The target is the cell division GTPase FtsZ from Methylobacterium.

Target sequence: MQTFRLRVAFRDQRGVVRPPVRDEIVRAANLREAISALLSNADSLIVDGTNLAWLTDNDQNMVWSLRMDEHNAETT

Starting minibinder sequence: MSKKKKKIKKVTIYDLKDGDEYEVYFYYEETDKGPTLLEFKIEFKPNPSLLKEVLKFAFKIMKKLKIKPKQ

A model of the two together, with the target as the first chain:
Amino acid sequence: MQTFRLRVAFRDQRGVVRPPVRDEIVRAANLREAISALLSNADSLIVDGTNLAWLTDNDQNMVWSLRMDEHNAETT
Amino acid sequence: MSKKKKKIKKVTIYDLKDGDEYEVYFYYEETDKGPTLLEFKIEFKPNPSLLKEVLKFAFKIMKKLKIKPKQ
Repeated sequence: MQTFRLRVAFRDQRGVVRPPVRDEIVRAANLREAISALLSNADSLIVDGTNLAWLTDNDQNMVWSLRMDEHNAETT
Repeated sequence: MSKKKKKIKKVTIYDLKDGDEYEVYFYYEETDKGPTLLEFKIEFKPNPSLLKEVLKFAFKIMKKLKIKPKQ
């Protein structure tokens, strides 16, 4: 079993990440299983007012990230 | 005449261990009946290891954002 840390936050338009609104320990056999479990539970990753989620390992290395962006499409 | 707003929601997922990158695009418009999907696109590197999981997640995103499929 491996331990990862999930954080979910808002990253503003200037690239500044605000304090996480979620900061949780994820235990899984490996990174792929951790990612699969998170993707299966959208509520853990898609939190109102946030646009960024990431996992770090026990050495605090970023091993996975998810970012959401939204903008108006240009008209043709 | 039209006042429909078109928007793009982009979700970028990076698996740094395997080097997988997924870019998911929802092209949608806001209508009187709510957001309606115009086009779905996903881009990924060859040999994606999590494509099935990312696609299932994309469906869950649409449901959570209440984006309805085009009829």

All structures and binding outcomes here are computed predictions, not laboratory measurements.

Round 1 tries V11E+I61Y, and the binder is predicted to bind far more weakly. In the starting design, Val11 on the binder's first strand rests against the target's Leu66 and Met68, while Ile61 on its helix meets the target's Ile46. Glutamate brings a charge to a greasy patch, and tyrosine needs more room than isoleucine. Either could be responsible, and the variant has no reliable modelled complex to inspect.

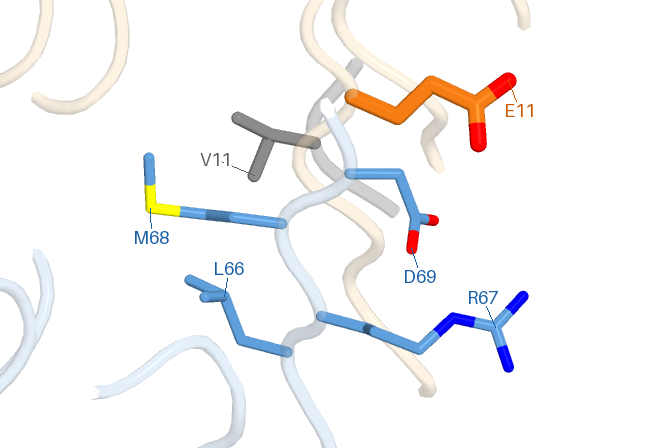
V11E beside target Leu66 and Met68, with the old side chain in gray, the new one in orange and target residues in blue. Only one of the repeated predictions is pictured each time, with dashes for its possible hydrogen bonds; a bond that most other predictions lack is treated as absent in the text.

Round 2 makes V54N+I61L in the starting design, and predicted binding is much weaker. Both edits lie on the binder's helix, where Val54 only grazes the target's Leu39 and Ile61 touches its Ile46. No convincing bound arrangement emerges. Polar asparagine may unsettle the helix, or leucine's different branching may fit poorly.

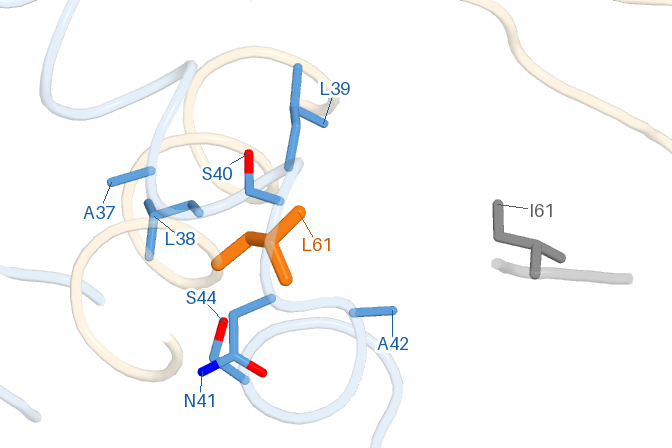
I61L overlaid on the earlier pose, near target Leu39, Ser40 and Ala42.

With D15L+F57L in round 3, the binder is expected to bind far more weakly. Its Asp15, at the end of the first strand, makes only glancing contact, but its Phe57 reaches from the helix to the target's Leu39, Ala42, Leu45, Ile46 and Leu66. Leucine is also hydrophobic but may be too small to span that patch. This remains a guess, since the variant cannot be placed with confidence and also loses a charge at position 15.

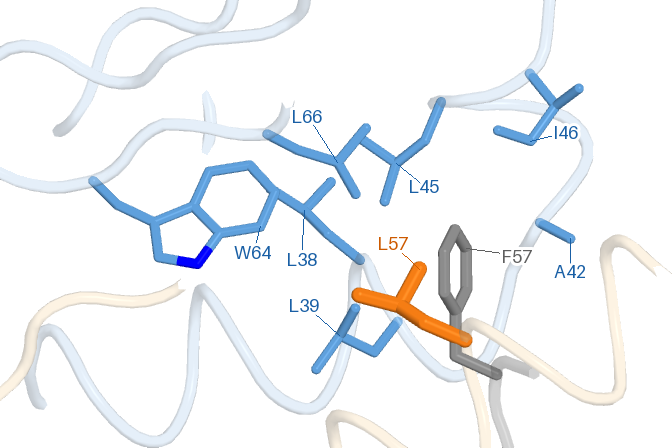
F57L overlaid on the earlier pose, among target Leu39, Ala42, Leu45, Ile46 and Leu66.

Round 4, V11Q+K64N, is predicted to bind much more weakly. The binder's Lys64 originally forms a salt bridge with the target's Asp43, and both touches Ile46 and hydrogen-bonds to its backbone. Short, neutral asparagine cannot supply that salt bridge. Glutamine, meanwhile, puts a polar group where the binder's Val11 met hydrophobic side chains. The new contacts are uncertain, so both remain plausible causes.

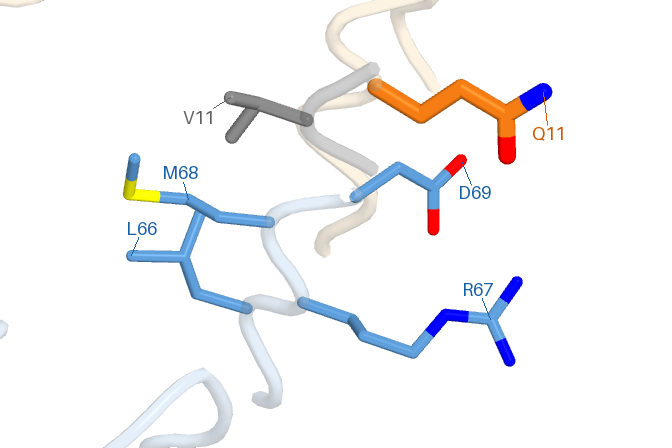
V11Q alongside target Leu66, Arg67, Met68 and Asp69.

In round 5, I8Y+E53M weakens predicted binding. On the binder's strand, Tyr8 keeps the backbone hydrogen bond to the target's His71 and the contact with Ala73, and adds packing against His71. On the helix, Glu53 touched the target's Ser36 and Leu39, whereas Met53 reaches only Ser36. Losing Leu39 may outweigh the gains, which include a new hydrogen bond from the binder's Ser49 to the target's Arg32.

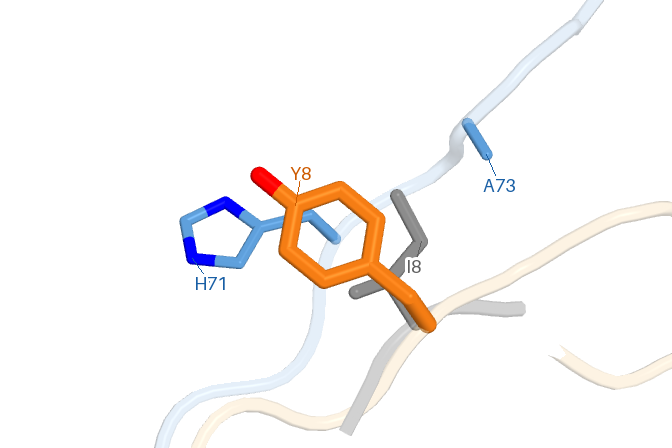
I8Y next to target His71 and Ala73.

Round 6 brings L16W+F57M, which is modelled as binding far more weakly. The binder's loop residue Leu16 normally lies against the target's Met62 and Val63, with a backbone hydrogen bond to the latter. Tryptophan may be too bulky there, and flexible methionine may be a poor substitute for the flat ring of the binder's Phe57. There is no dependable structure to test either idea against.

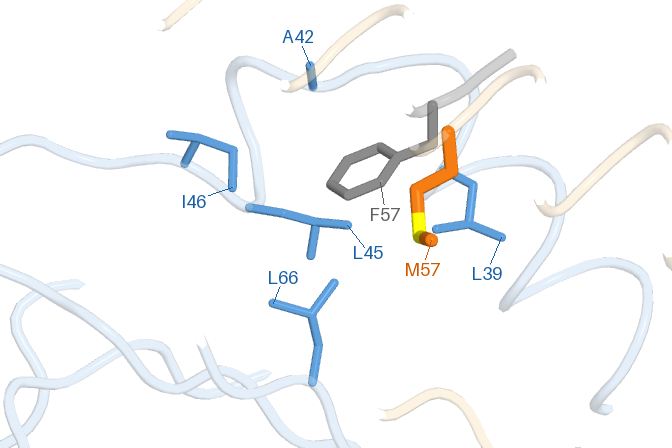
F57M overlaid on the earlier pose, facing target Leu39, Leu45, Ile46 and Leu66.

E53T+F57Y, in round 7, is also predicted to bind much more weakly. Tyrosine preserves the ring at binder position 57 but adds a hydroxyl, which could be costly to bury among the target's hydrophobic residues. Threonine at 53 has less reach toward the target's Ser36 and Leu39, and generally suits helices less well. How this variant would dock is unresolved.

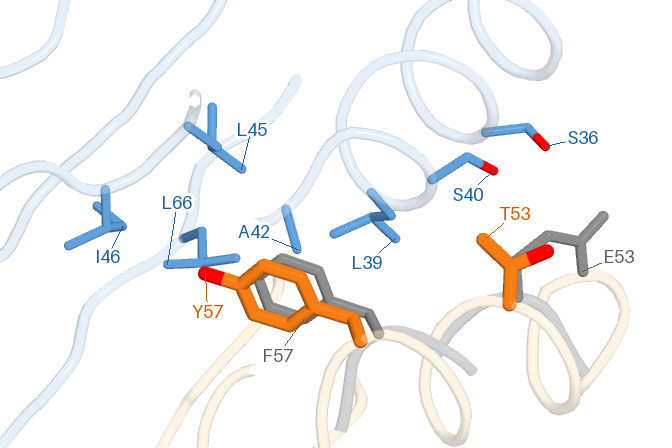
F57Y and E53T with target Ser36, Leu39, Ala42, Ile46 and Leu66.

Round 8 tests L50A+F57H, and computed binding falls sharply. Leu50, in the loop before the binder's helix, had leaned on the target's Arg32 and Ile35. Alanine removes most of that side chain, while histidine makes the ring at 57 smaller and more polar. The variant finds no clear position on the target, perhaps because both edits strip away hydrophobic surface.

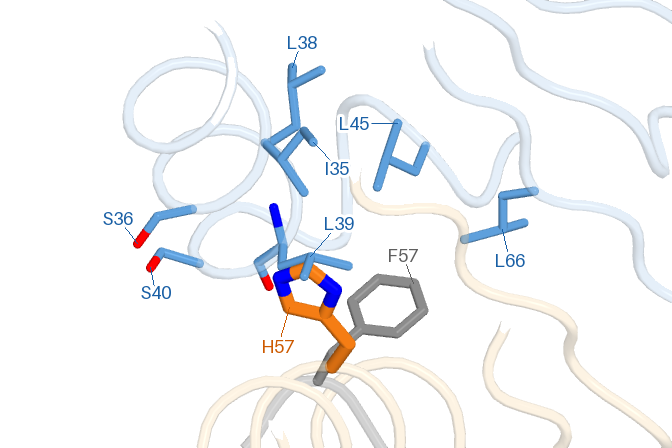
F57H overlaid on the earlier pose, near target Ile35, Leu39, Leu45 and Leu66.

Round 9 combines L50A+E53S, and the result is predicted to bind far more weakly. Here the binder keeps Phe57, yet its placement is still unreliable. Both edits shorten side chains that covered the target's helix from Arg32 to Leu39, suggesting that this stretch matters in its own right.

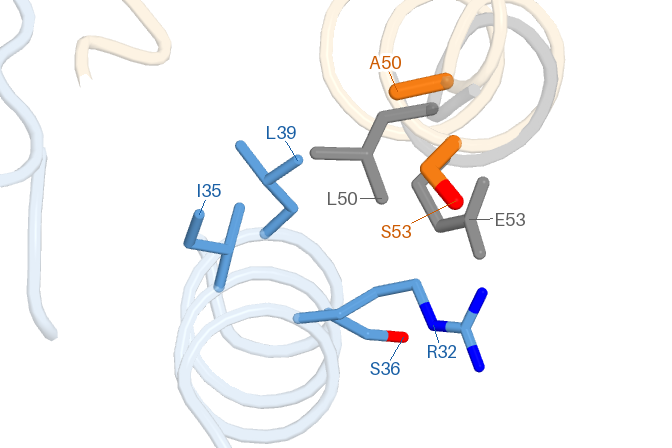
E53S and L50A opposite target Arg32, Ile35, Ser36 and Leu39.

In round 10, K6V+S49D leaves predicted binding about the same. Both binder positions hydrogen-bond through their backbones, 6 to the target's Ala73 and 49 to its Arg32, and those bonds survive the new side chains. Val6 adds packing against Ala73, while the binder's helix loses contact with the target's Leu45 and Ile46. The starting sequence remains the best design so far.

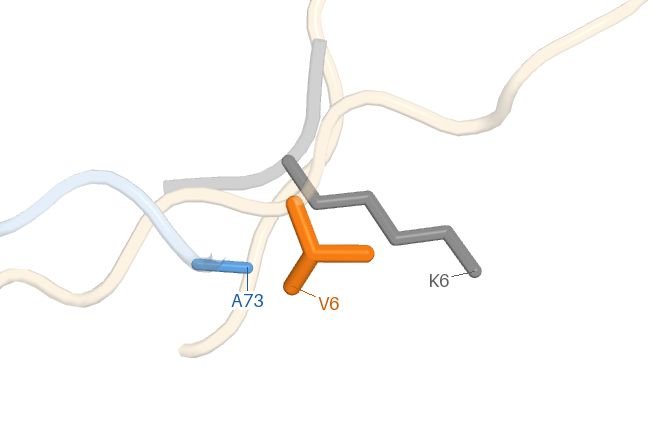
K6V beside target Ala73.

Round 11 tries K9L+L16F, and the binder is predicted to bind more tightly. Its Lys9 lay against the target's Glu70, whereas Leu9 turns to Met68. Its Phe16 retains the contacts with the target's Met62 and Val63, including the backbone bond, and also reaches Trp64. The extra hydrophobic contact may explain the gain, even though the binder's Phe57 loses the target's Leu45 and Ile46, and Ile61 also loses Ile46. Neither edit can take the credit alone, and both are carried forward into the best design so far.

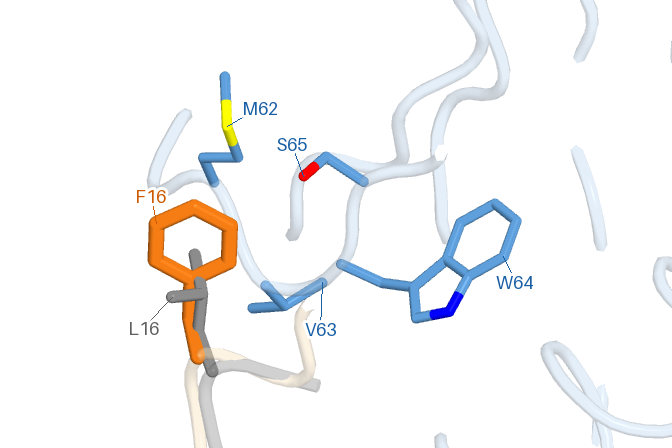
L16F with target Met62, Val63, Trp64 and Ser65.

Adding S49D+E53L to that design in round 12 gives weaker predicted binding. The binder's Asp49 still touches the target's Arg32 but lacks the backbone hydrogen bond that serine made. Its Leu53 meets the target's Ser36 and Leu39, just as glutamate did. The missing bond might matter, although S49D was tolerated in round 10. Together with round 5, this offers no sign that a greasier position 53 helps.

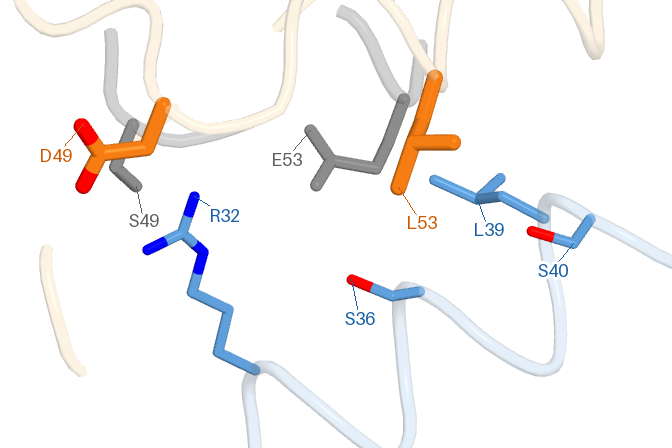
E53L and S49D near target Arg32, Ser36, Leu39 and Ser40.

Round 13, K6A+I13T, is expected to bind more weakly than the best design so far. The binder's Ala6 keeps its backbone bond to the target's Ala73, and Thr13 still touches the target's Trp64 and Leu66. Contact with the target's Met68 passes from binder Leu9 to Ile61. Since position 6 has tolerated change before, the likelier cause is threonine, which offers two hydrophobic partners a smaller, more polar surface.

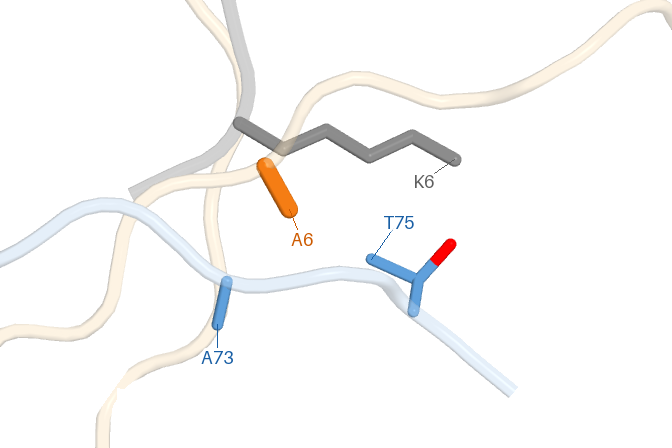
K6A beside target Ala73 and Thr75.

With L9W+D15S in round 14, predicted binding is far weaker. The binder's Trp9 lies against the target's Asp69 and Glu70 instead of Met68, and Ser15 gains a hydrogen bond to the backbone of the target's Val63. The binder's Phe57 picks up contacts too. However, its Lys6 and Ile8 lose their hold on the target's Ala73, and its Val11 loses Leu66. The bulky tryptophan may be disturbing the strand pairing, at a cost the new contacts cannot repay.

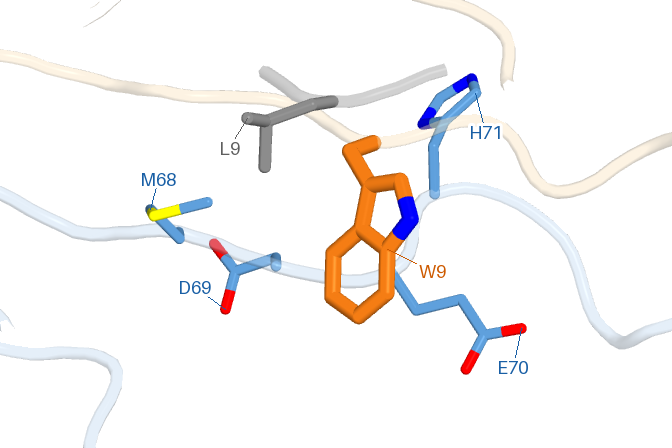
L9W alongside target Met68, Asp69, Glu70 and His71.

Round 15 makes I13A+K17L, and the binder is modelled as binding much more weakly. Its loop residue Leu17 keeps lysine's contact with the target's Leu31 and adds Val63. But Ala13 hardly reaches the target's Trp64 and Leu66, and the losses extend along the binder's strand: Val11 parts from Leu66 and Met68, and Leu9 from Met68, which binder Ile61 now touches. As in round 13, shrinking Ile13 looks like the problem.

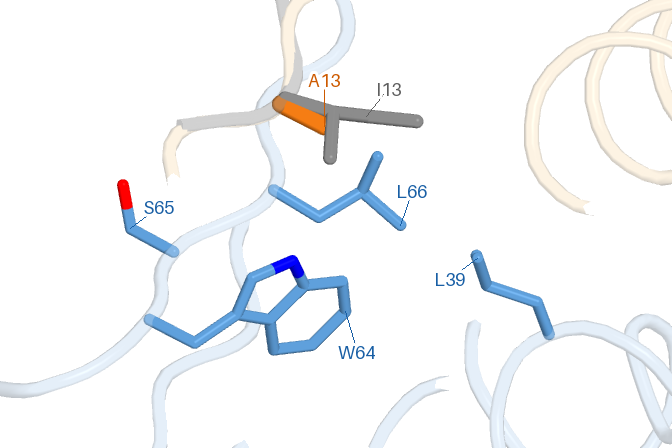
I13A near target Leu39, Trp64, Ser65 and Leu66.

In round 16, K6I+K10Y makes little difference to predicted binding. The backbone bonds from binder positions 6 and 10 to the target's Ala73 and Asp69 persist, and Ile6 adds a contact with Ala73. These positions seem to contribute mainly through the main chain, which would explain their tolerance. The round 11 design is retained.

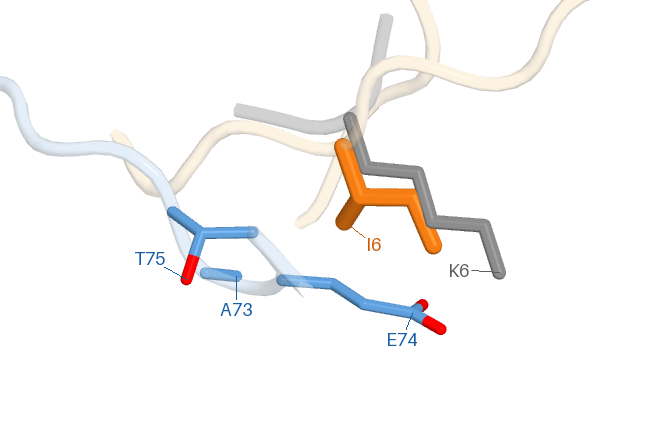
K6I next to target Ala73, Glu74 and Thr75.

Round 17 tests K60H+K64F, which is predicted to bind about as tightly as the best design so far. On the binder's helix, His60 keeps the target's Ala42 but gives up lysine's packing and hydrogen bond with Ser40. Phe64 settles against the target's Ile46, which Lys64 only brushes in the round 11 design. The binder's Phe57 and Ile61 recover their earlier contacts, while its Leu9 loses the target's Met68. Gains and losses may cancel, and the edits are not kept.

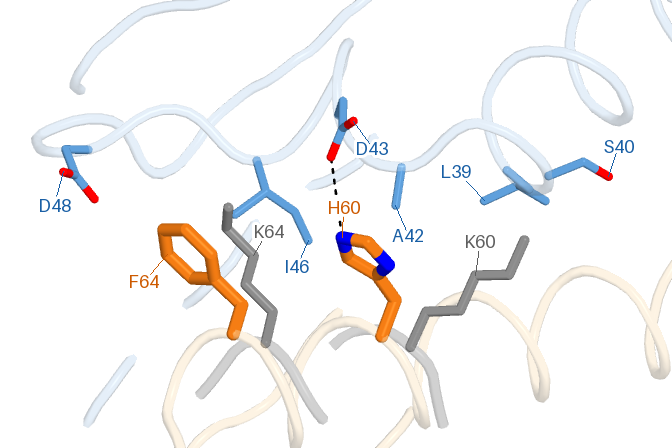
K60H and K64F with target Ser40, Ala42, Asp43 and Ile46.

Round 18 tries L9R+D15N, and the binder is predicted to bind more tightly. Its Arg9 trades leucine's contact with the target's Met68 for packing and a salt bridge with Glu70, a natural partner for a long, positive side chain. Its Asn15, like aspartate, only skims the target's Leu31, Ile35, Val63 and Trp64, though removing a charge near those hydrophobic residues could help. The binder's Lys17 also gains the target's Val63, and its Phe57 regains Leu45 and Ile46. Either edit may contribute, and both are kept.

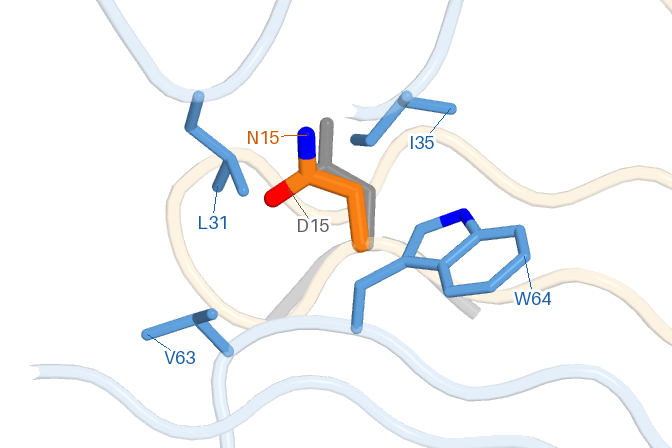
D15N among target Leu31, Ile35, Val63 and Trp64.

The best design overall comes from round 18. It differs from the start by K9R+D15N+L16F and is predicted to bind far more tightly, with a confidently modelled interface.

Final sequence: MSKKKKKIRKVTIYNFKDGDEYEVYFYYEETDKGPTLLEFKIEFKPNPSLLKEVLKFAFKIMKKLKIKPKQ

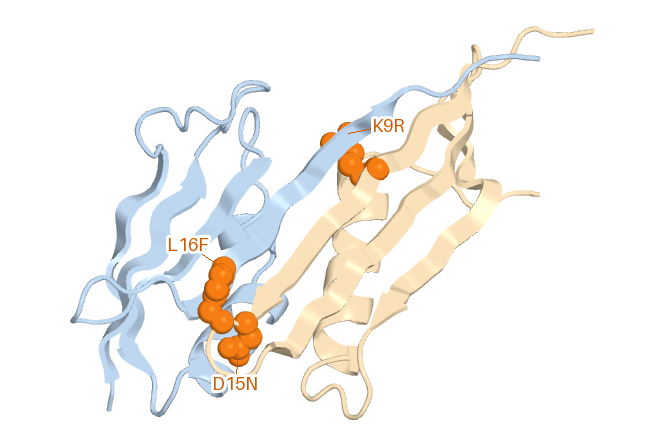
The whole final complex, with the target in pale blue, the binder in pale orange and the side chains changed from the start as orange spheres.

For this target, the predictions favor a binder strand whose backbone, at the even positions from 6 to 16, pairs with the target from Ala73 back to Val63. Hydrophobic Val11 and Ile13 support that pairing by covering the target's Trp64, Leu66 and Met68. The favored combination adds arginine at 9 opposite the target's Glu70, neutral asparagine at 15, and phenylalanine at 16 against the target's Met62 to Trp64.

Beside the strand, the predictions favor keeping the binder's Leu50 and Glu53 against the target's helix, Phe57 in the hydrophobic patch around the target's Leu39, and Ile61 against its Ile46. Binder positions 6, 10, 60 and 64 appear more forgiving. Because the edits came in pairs, each single-position preference is an inference, but the pattern argues against polar residues at 11, smaller ones at 13 or 50, tryptophan at 9 or 16, and replacing Glu53 or Phe57.